User: The target is adenosylcobinamide kinase from Lachnospiraceae.

Target sequence: MQLYIGGYAQGKLAYVQEKLKGQEVPVVNDLHLWVKQLLQEGKPAEEIVLQYYKEHPDCIFICDEIGNGIVPMEKQEREYRERVGRLLIRLAEEAETVERIICGMGQKIK

Starting nanobody, numbered sequentially rather than by an antibody scheme: QVQLQESGGGLVQAGGSLRLSCAASGYIDSNYFMGWYRQAPGKEREFVAAITWRGGTIYADSVKGRFTISRDNAKNTVYLQMNSLKPEDTAVYYCAAFPMLRVGLDYWGQGTQVTVSS

The two are predicted to dock like this:
């Protein structure tokens, strides 16, 4: 699987779409928002995402880096940031490639 | 429209077993989980177990090793085998179907009561 990370509005989806050039690969955009929705719905967010990866081993995950900046005062928001961060560590271990997107440009980490 | 019908609930002694069934009417996308939630009186509804079309399973920590989820795709039916039941397993059990991805509606059954006596 491939993992793309970066800050909000860094052009992550456009970068991935150009790299694929219309190839039919499952793309999970805004993984951080999917995790947030799953948590709000009382679902086992990390296990659901990892099960999707198991069934789609060639998939691409695109996720915002949400652990940067001011630490939230609310417990739920801190827990959300921690859980996304731990999930990204798990996905990065499994990924064939990891890229950070900054201003529409990719930086290979893995 | 998808309708989910639970069956198999009832009263059982601690240490006993029950098997819940959930039959789905209508089409459920193969990218859906089917599974179970439960709600005890005065508590929030909590996840129990789910299974994918391909047989991939997820369990809550509180039921791992005691509960087994399975499905029969030809019958469009999901089963929850509940073993070594405890009084804290007492709840209304809801069948649910929900997408693996962000897009799609969740479907819910009406629930079946499971009561575990000490």

Reply: All structures and effects on binding described here come from computed models of the complex, not from measurements.

User: What does G56N do?

Reply: The binder's Gly56, in CDR2, only grazes target Gln51 and Glu55. With this replacement the modelled interaction gets weaker. Asn56 rests against Gln51 and hydrogen-bonds to Glu55, so the contacts do not explain the loss.

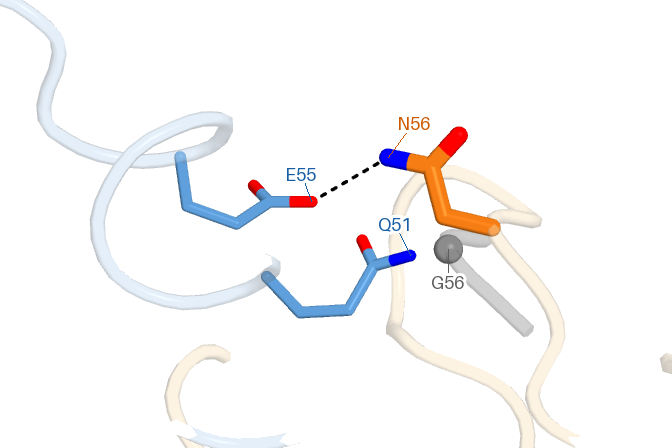
G56N beside target Gln51 and Glu55, with the old residue in gray, the new one in orange and target residues in blue. These views use one predicted model apiece and draw its polar contacts as dashes; the text goes by what most predictions agree on, which may be fewer bonds.

User: How about I58K+M100I?

Reply: Ile58 in CDR2 lies against target Pro44, Glu47 and Ile48, and Met100 in CDR3 against target Gln51 and Tyr52. This candidate is expected to be a far weaker binder. It has no reliable placement on the target, and either replacement could be responsible.

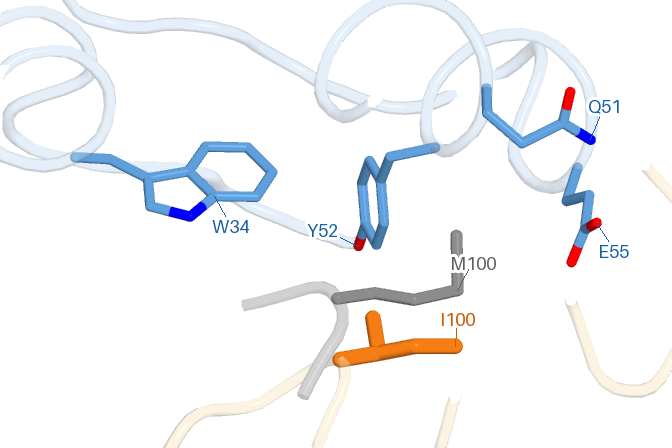
M100I laid onto the incumbent's pose, near target Trp34, Gln51, Tyr52 and Glu55.

User: And Y59N+R102H?

Reply: Tyr59 in CDR2 has no lasting target contact, while Arg102 in CDR3 leans on target Trp34. The modelled interaction is essentially unchanged, so the starting design remains the incumbent. Asn59 brushes target Glu47, and His102 keeps the Trp34 contact, perhaps enough to stand in for arginine.

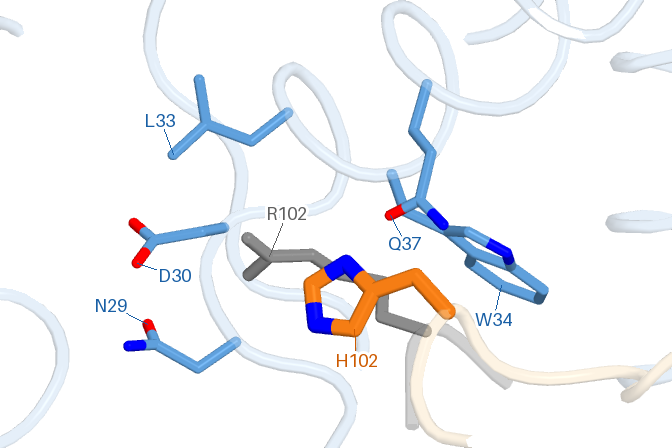
R102H with target Asp30, Leu33, Trp34 and Gln37.

User: What happens with Y59Q?

Reply: The binder's Tyr59 does not consistently reach the target. The replacement is computed to be neutral. Gln59 makes no regular contact either, which probably explains the tolerance.

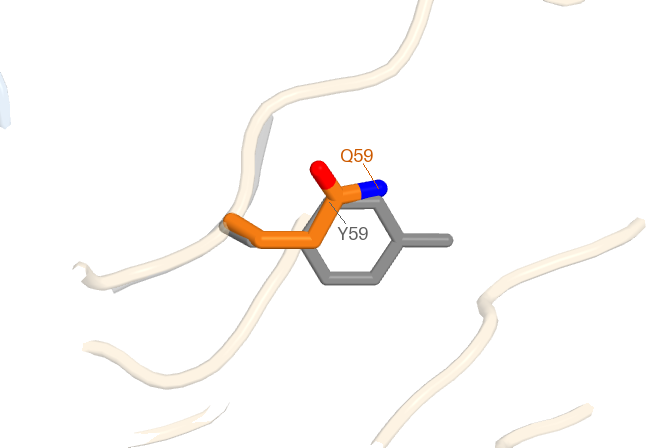
Y59Q, with no target residue near enough to draw.

User: What about F98D?

Reply: Phe98 in CDR3 sits against target Lys43 and Ile48. Aspartate here is computed to be unfavorable. It forms a salt bridge with Lys43 but gives up Ile48. Elsewhere, binder Tyr37 reaches target Lys43 and binder Met100 reaches target Trp34, while binder Thr52 and Met100 leave target Gln51. A charge pair apparently cannot make up for the lost hydrophobic packing.

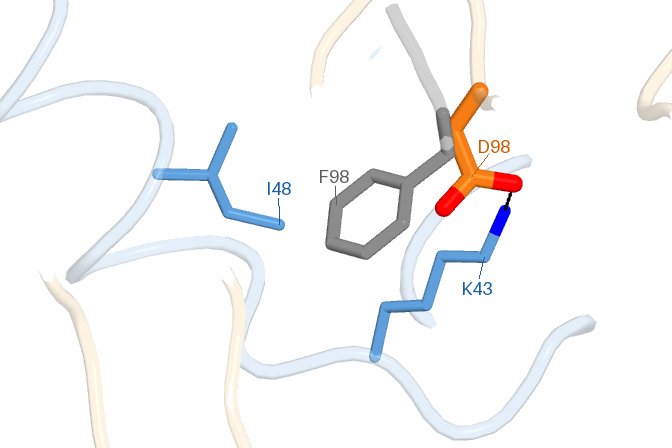
F98D with target Lys43 and Ile48.

User: What does I58K do alone?

Reply: The binder's Ile58 covers target Pro44, Glu47 and Ile48. The modelled interaction gets much weaker, and no dependable pose emerges. Despite the nearby glutamate, this largely nonpolar patch probably suits a compact hydrophobic side chain better than a long charged one. I58K is thus enough to account for the I58K+M100I result, leaving the effect of M100I unknown.

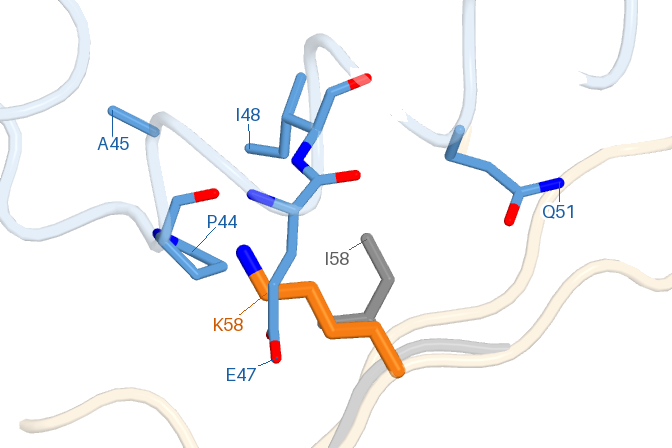
I58K laid onto the incumbent's pose, near target Pro44, Glu47 and Ile48.

User: How does P99N+M100R fare?

Reply: In CDR3, Pro99 makes no persistent contact, while Met100 rests on target Gln51 and Tyr52. The pair is computed to be strongly unfavorable, with no trustworthy arrangement of the complex. Removing proline may loosen the loop, or arginine may fit poorly in methionine's place, but the effects cannot be separated.

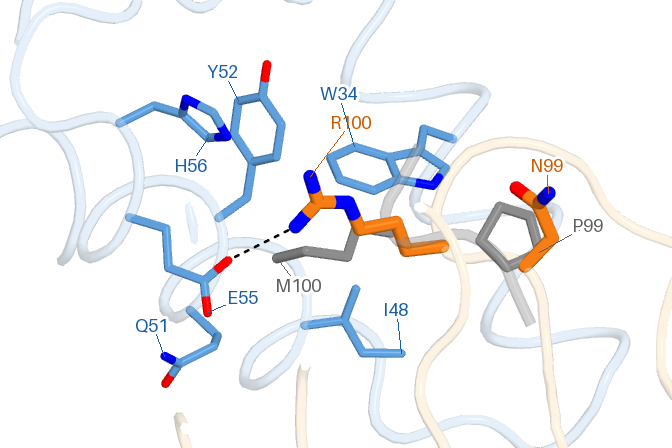
P99N+M100R with target Trp34, Ile48, Gln51 and Tyr52.

User: And G56V+R102H?

Reply: The binder's Gly56 skims target Gln51 and Glu55, and its Arg102 meets target Trp34. A far weaker binder is expected, and its position on the target is uncertain. Since His102 is tolerated alongside Y59N, suspicion falls on Val56, whose branched side chain may not suit the loop's shape.

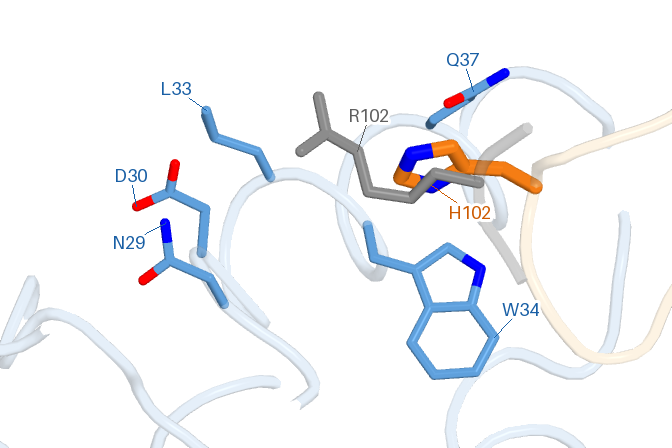
The R102H replacement of this pair, with target Asp30, Leu33, Trp34 and Gln37.

User: What about R102S?

Reply: The binder's Arg102 lies against target Trp34. Predicted binding stays about level. Ser102 makes only glancing contact with target Trp34, Gln37, Leu38 and Glu41, suggesting that this incumbent depends little on a large side chain here.

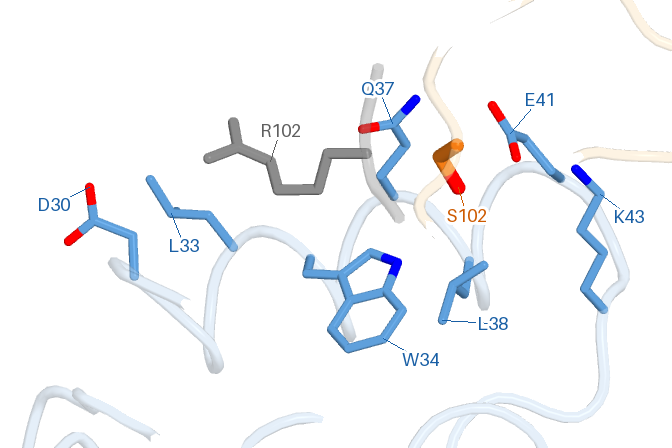
R102S with target Trp34, Gln37, Leu38 and Glu41.

User: And R102K?

Reply: Again the contact at stake is between binder Arg102 and target Trp34. The modelled interaction hardly moves. Lys102 preserves both the positive charge and that packing, a plausible reason for the similar result.

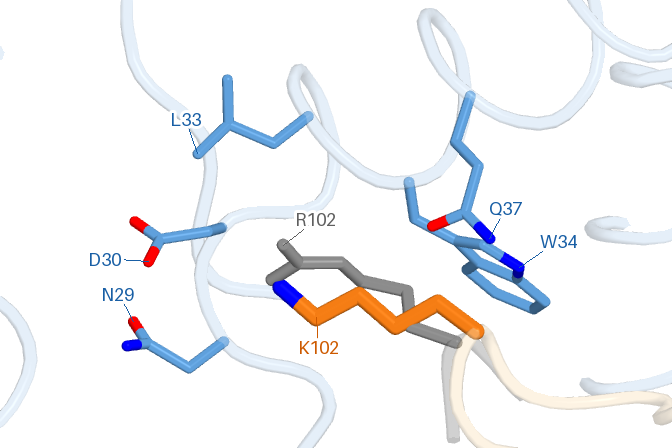
R102K with target Asn29, Asp30, Leu33, Trp34 and Gln37.

User: What does L101K do?

Reply: Leu101 in CDR3 nestles against target Trp34 and Tyr52. This candidate is expected to be a stronger binder and becomes the incumbent. Lys101 trades that packing for a backbone hydrogen bond to Trp34, and neighboring binder Arg102 gains a salt bridge with target Asp30. The benefit may come from the loop settling differently, since the lysine forms no charge pair itself.

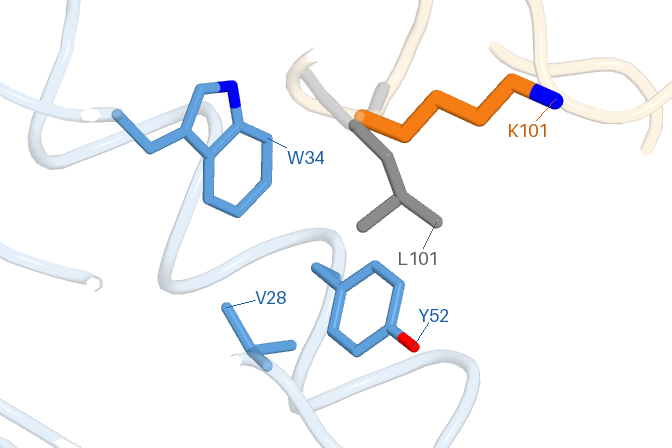
L101K with target Val28, Trp34 and Tyr52.

User: With Lys101 in place, what about F33I?

Reply: Phe33 in CDR1 spans target Ile48 and Gln51. The modelled interaction gets weaker. Ile33 retains only Ile48, binder Thr52 also leaves Gln51, and binder Arg102 loses its bridge to target Asp30. At target Trp34, the backbone hydrogen bond passes from binder Lys101 to Met100, with Lys101 packing there instead. Binder Tyr37 gains a hydrogen bond to the backbone of target Gly42. The larger aromatic ring seems to help keep the wider interface aligned.

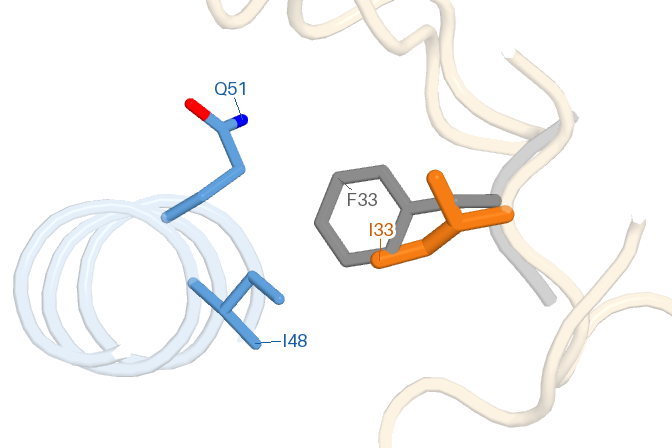
F33I with target Ile48 and Gln51.

User: How about K101L+V103T?

Reply: The binder's Lys101 has its backbone hydrogen bond to target Trp34, while Val103, also in CDR3, has no regular partner. The combination is computed to be unfavorable. Leu101 returns to target Trp34 and Tyr52, Thr103 stays unengaged, and the bridge from binder Arg102 to target Asp30 disappears. Undoing L101K is the likely cause.

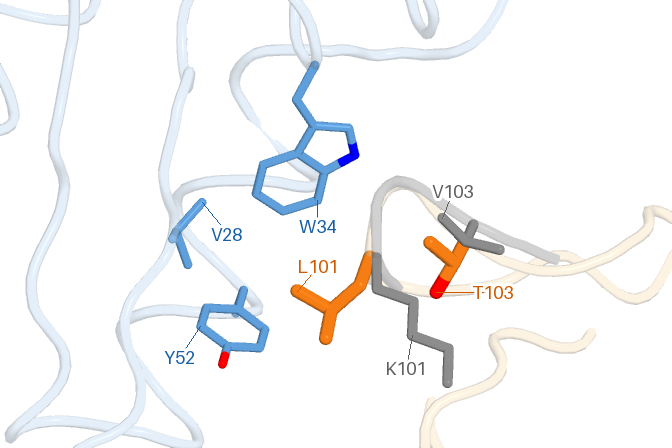
K101L+V103T with target Val28, Trp34 and Tyr52.

User: What happens with I58F+D106S?

Reply: The binder's Ile58 contacts target Pro44, Glu47 and Ile48. Asp106 in CDR3 forms a salt bridge with target Lys43, close to the like charge of target Glu41. The modelled interaction gets far weaker, without a credible pose. The ring may be too bulky and the lost bridge may add to the cost, but this candidate isolates neither.

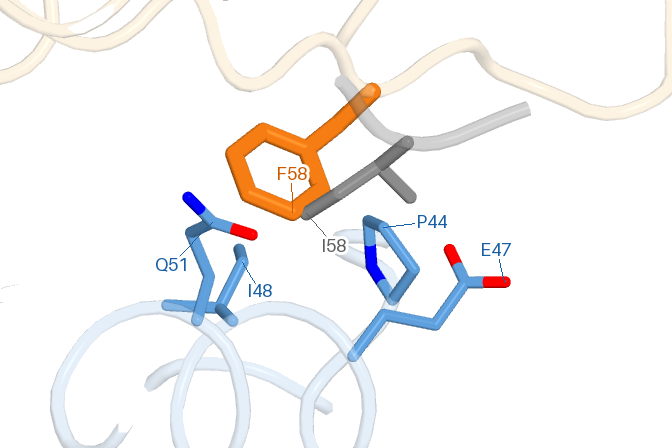
I58F with target Pro44, Glu47, Ile48 and Gln51.

User: And G56D+R102K?

Reply: The binder's Gly56 lightly touches target Gln51 and Glu55. Its Arg102 now pairs with target Asp30, lies against Leu33 and Trp34, and makes a backbone hydrogen bond to Gln37. Expected binding is about the same, so the incumbent stays.

Asp56 packs against target Gln51 and Lys54, with a hydrogen bond to the former and a salt bridge to the latter, but sits near the negative Glu55. Lys102 keeps target Trp34 and Gln37 and bonds to the Asn29 backbone in place of the Asp30 bridge. Binder Met100 gains target Glu55, binder Thr52 loses it, and binder Ile58 leaves target Ile48. Gains and losses appear to cancel.

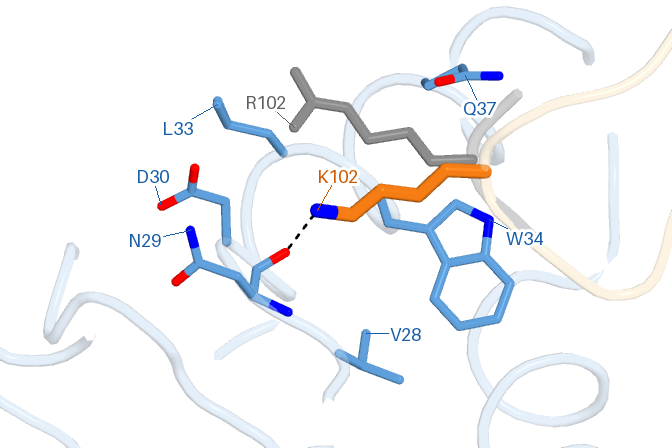
The R102K replacement of this pair, with target Asn29, Asp30, Trp34 and Gln37.

User: What about W53R+V103T?

Reply: Neither Trp53 in CDR2 nor Val103 in CDR3 holds a consistent target contact. Together the replacements are computed to be favorable, and both join Lys101 in the new incumbent. Arg53 and Thr103 make no lasting contact either, so the interface offers no explanation, and neither can take the credit alone.

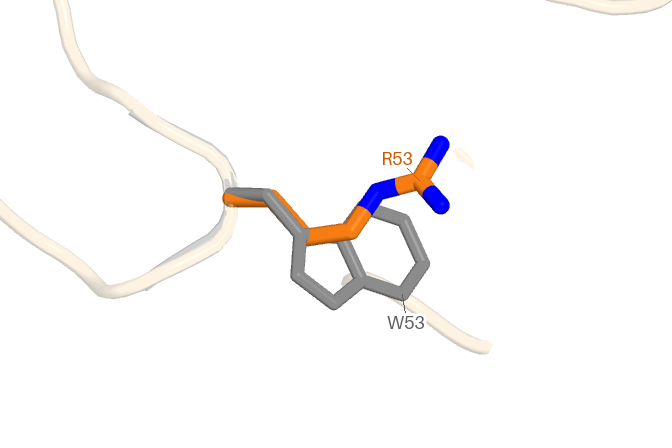
W53R, with no target residue close enough to show.

User: How does R54K compare with that incumbent?

Reply: Arg54 in CDR2 rests on target Glu55 and hydrogen-bonds to its backbone. The modelled interaction holds steady, and the replacement is not kept. Lysine retains the packing without the hydrogen bond, which suggests that bond is dispensable.

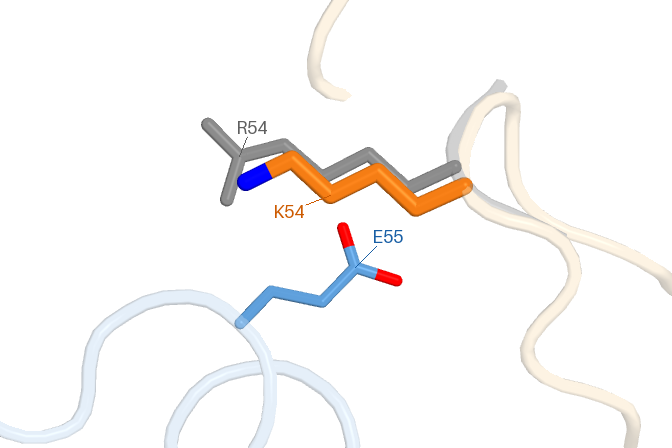
R54K with target Glu55.

User: What does D106G do?

Reply: The binder's Asp106 pairs with target Lys43 while lying near target Glu41. This candidate is expected to be a weaker binder. Gly106 has no stable contact, so the salt bridge probably outweighs any repulsion from Glu41, though added loop flexibility could also matter.

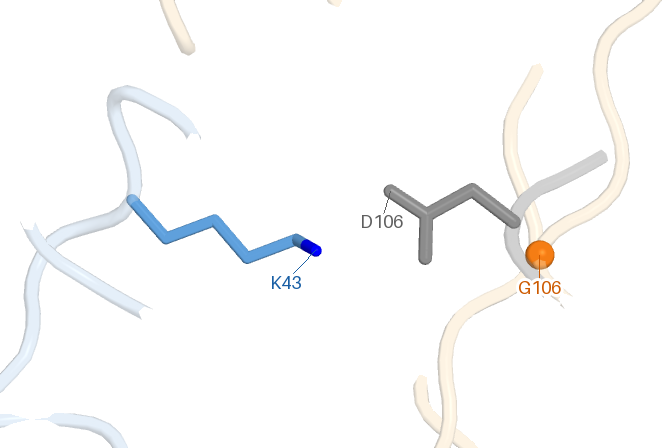
D106G with target Lys43.

User: And F98W?

Reply: The binder's Phe98 lies across target Lys43 and Ile48. Tryptophan is computed to be highly unfavorable. It keeps Lys43 but loses Ile48, as aspartate does, suggesting that reaching Ile48 takes a particular size and shape as well as hydrophobicity.

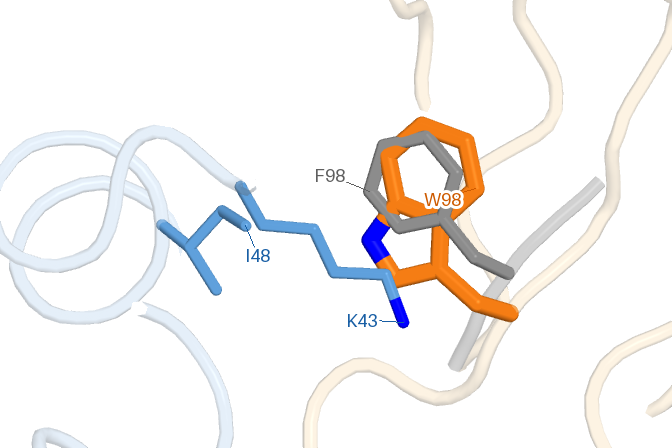
F98W with target Lys43 and Ile48.

User: Which design is best overall, and what does this target want from a binder?

Reply: The best carries W53R+L101K+V103T. It is expected to be a much stronger binder than the starting design, and its interface is predicted with confidence.

Final sequence: QVQLQESGGGLVQAGGSLRLSCAASGYIDSNYFMGWYRQAPGKEREFVAAITRRGGTIYADSVKGRFTISRDNAKNTVYLQMNSLKPEDTAVYYCAAFPMKRTGLDYWGQGTQVTVSS

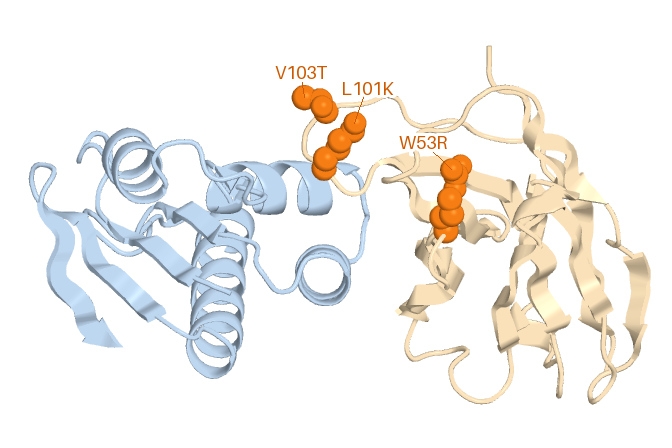
The final complex, with the target in pale blue, the binder in pale orange and the W53R+L101K+V103T side chains as orange spheres.

The predictions favor closely fitted hydrophobic side chains around target Pro44 and the helix bearing Ile48, Gln51 and Tyr52. The binder's Phe33, Ile58 and Phe98 converge on Ile48, and every single replacement tried at those positions is computed to be unfavorable. Its framework Phe47 and CDR3 Met100 extend this packing, though neither is tested alone.

Around that core, the predictions favor polar partners: an acidic binder residue at 106 for target Lys43, and lysine at 101, which accompanies a backbone hydrogen bond to target Trp34 and a salt bridge from binder Arg102 to target Asp30. Binder Thr52 and Arg54 hold target Glu55, with lysine serving about equally at 54. The binder's Arg53 and Thr103 are favored together, for reasons the contacts do not reveal. Its position 59 is tolerant, as is 102 while leucine occupies 101.

On the binder, the predictions argue against lysine at 58, aspartate or tryptophan at 98, isoleucine in place of the ring at 33, and removing the acid at 106. They also disfavor asparagine and probably valine at 56, and the P99N+M100R pair.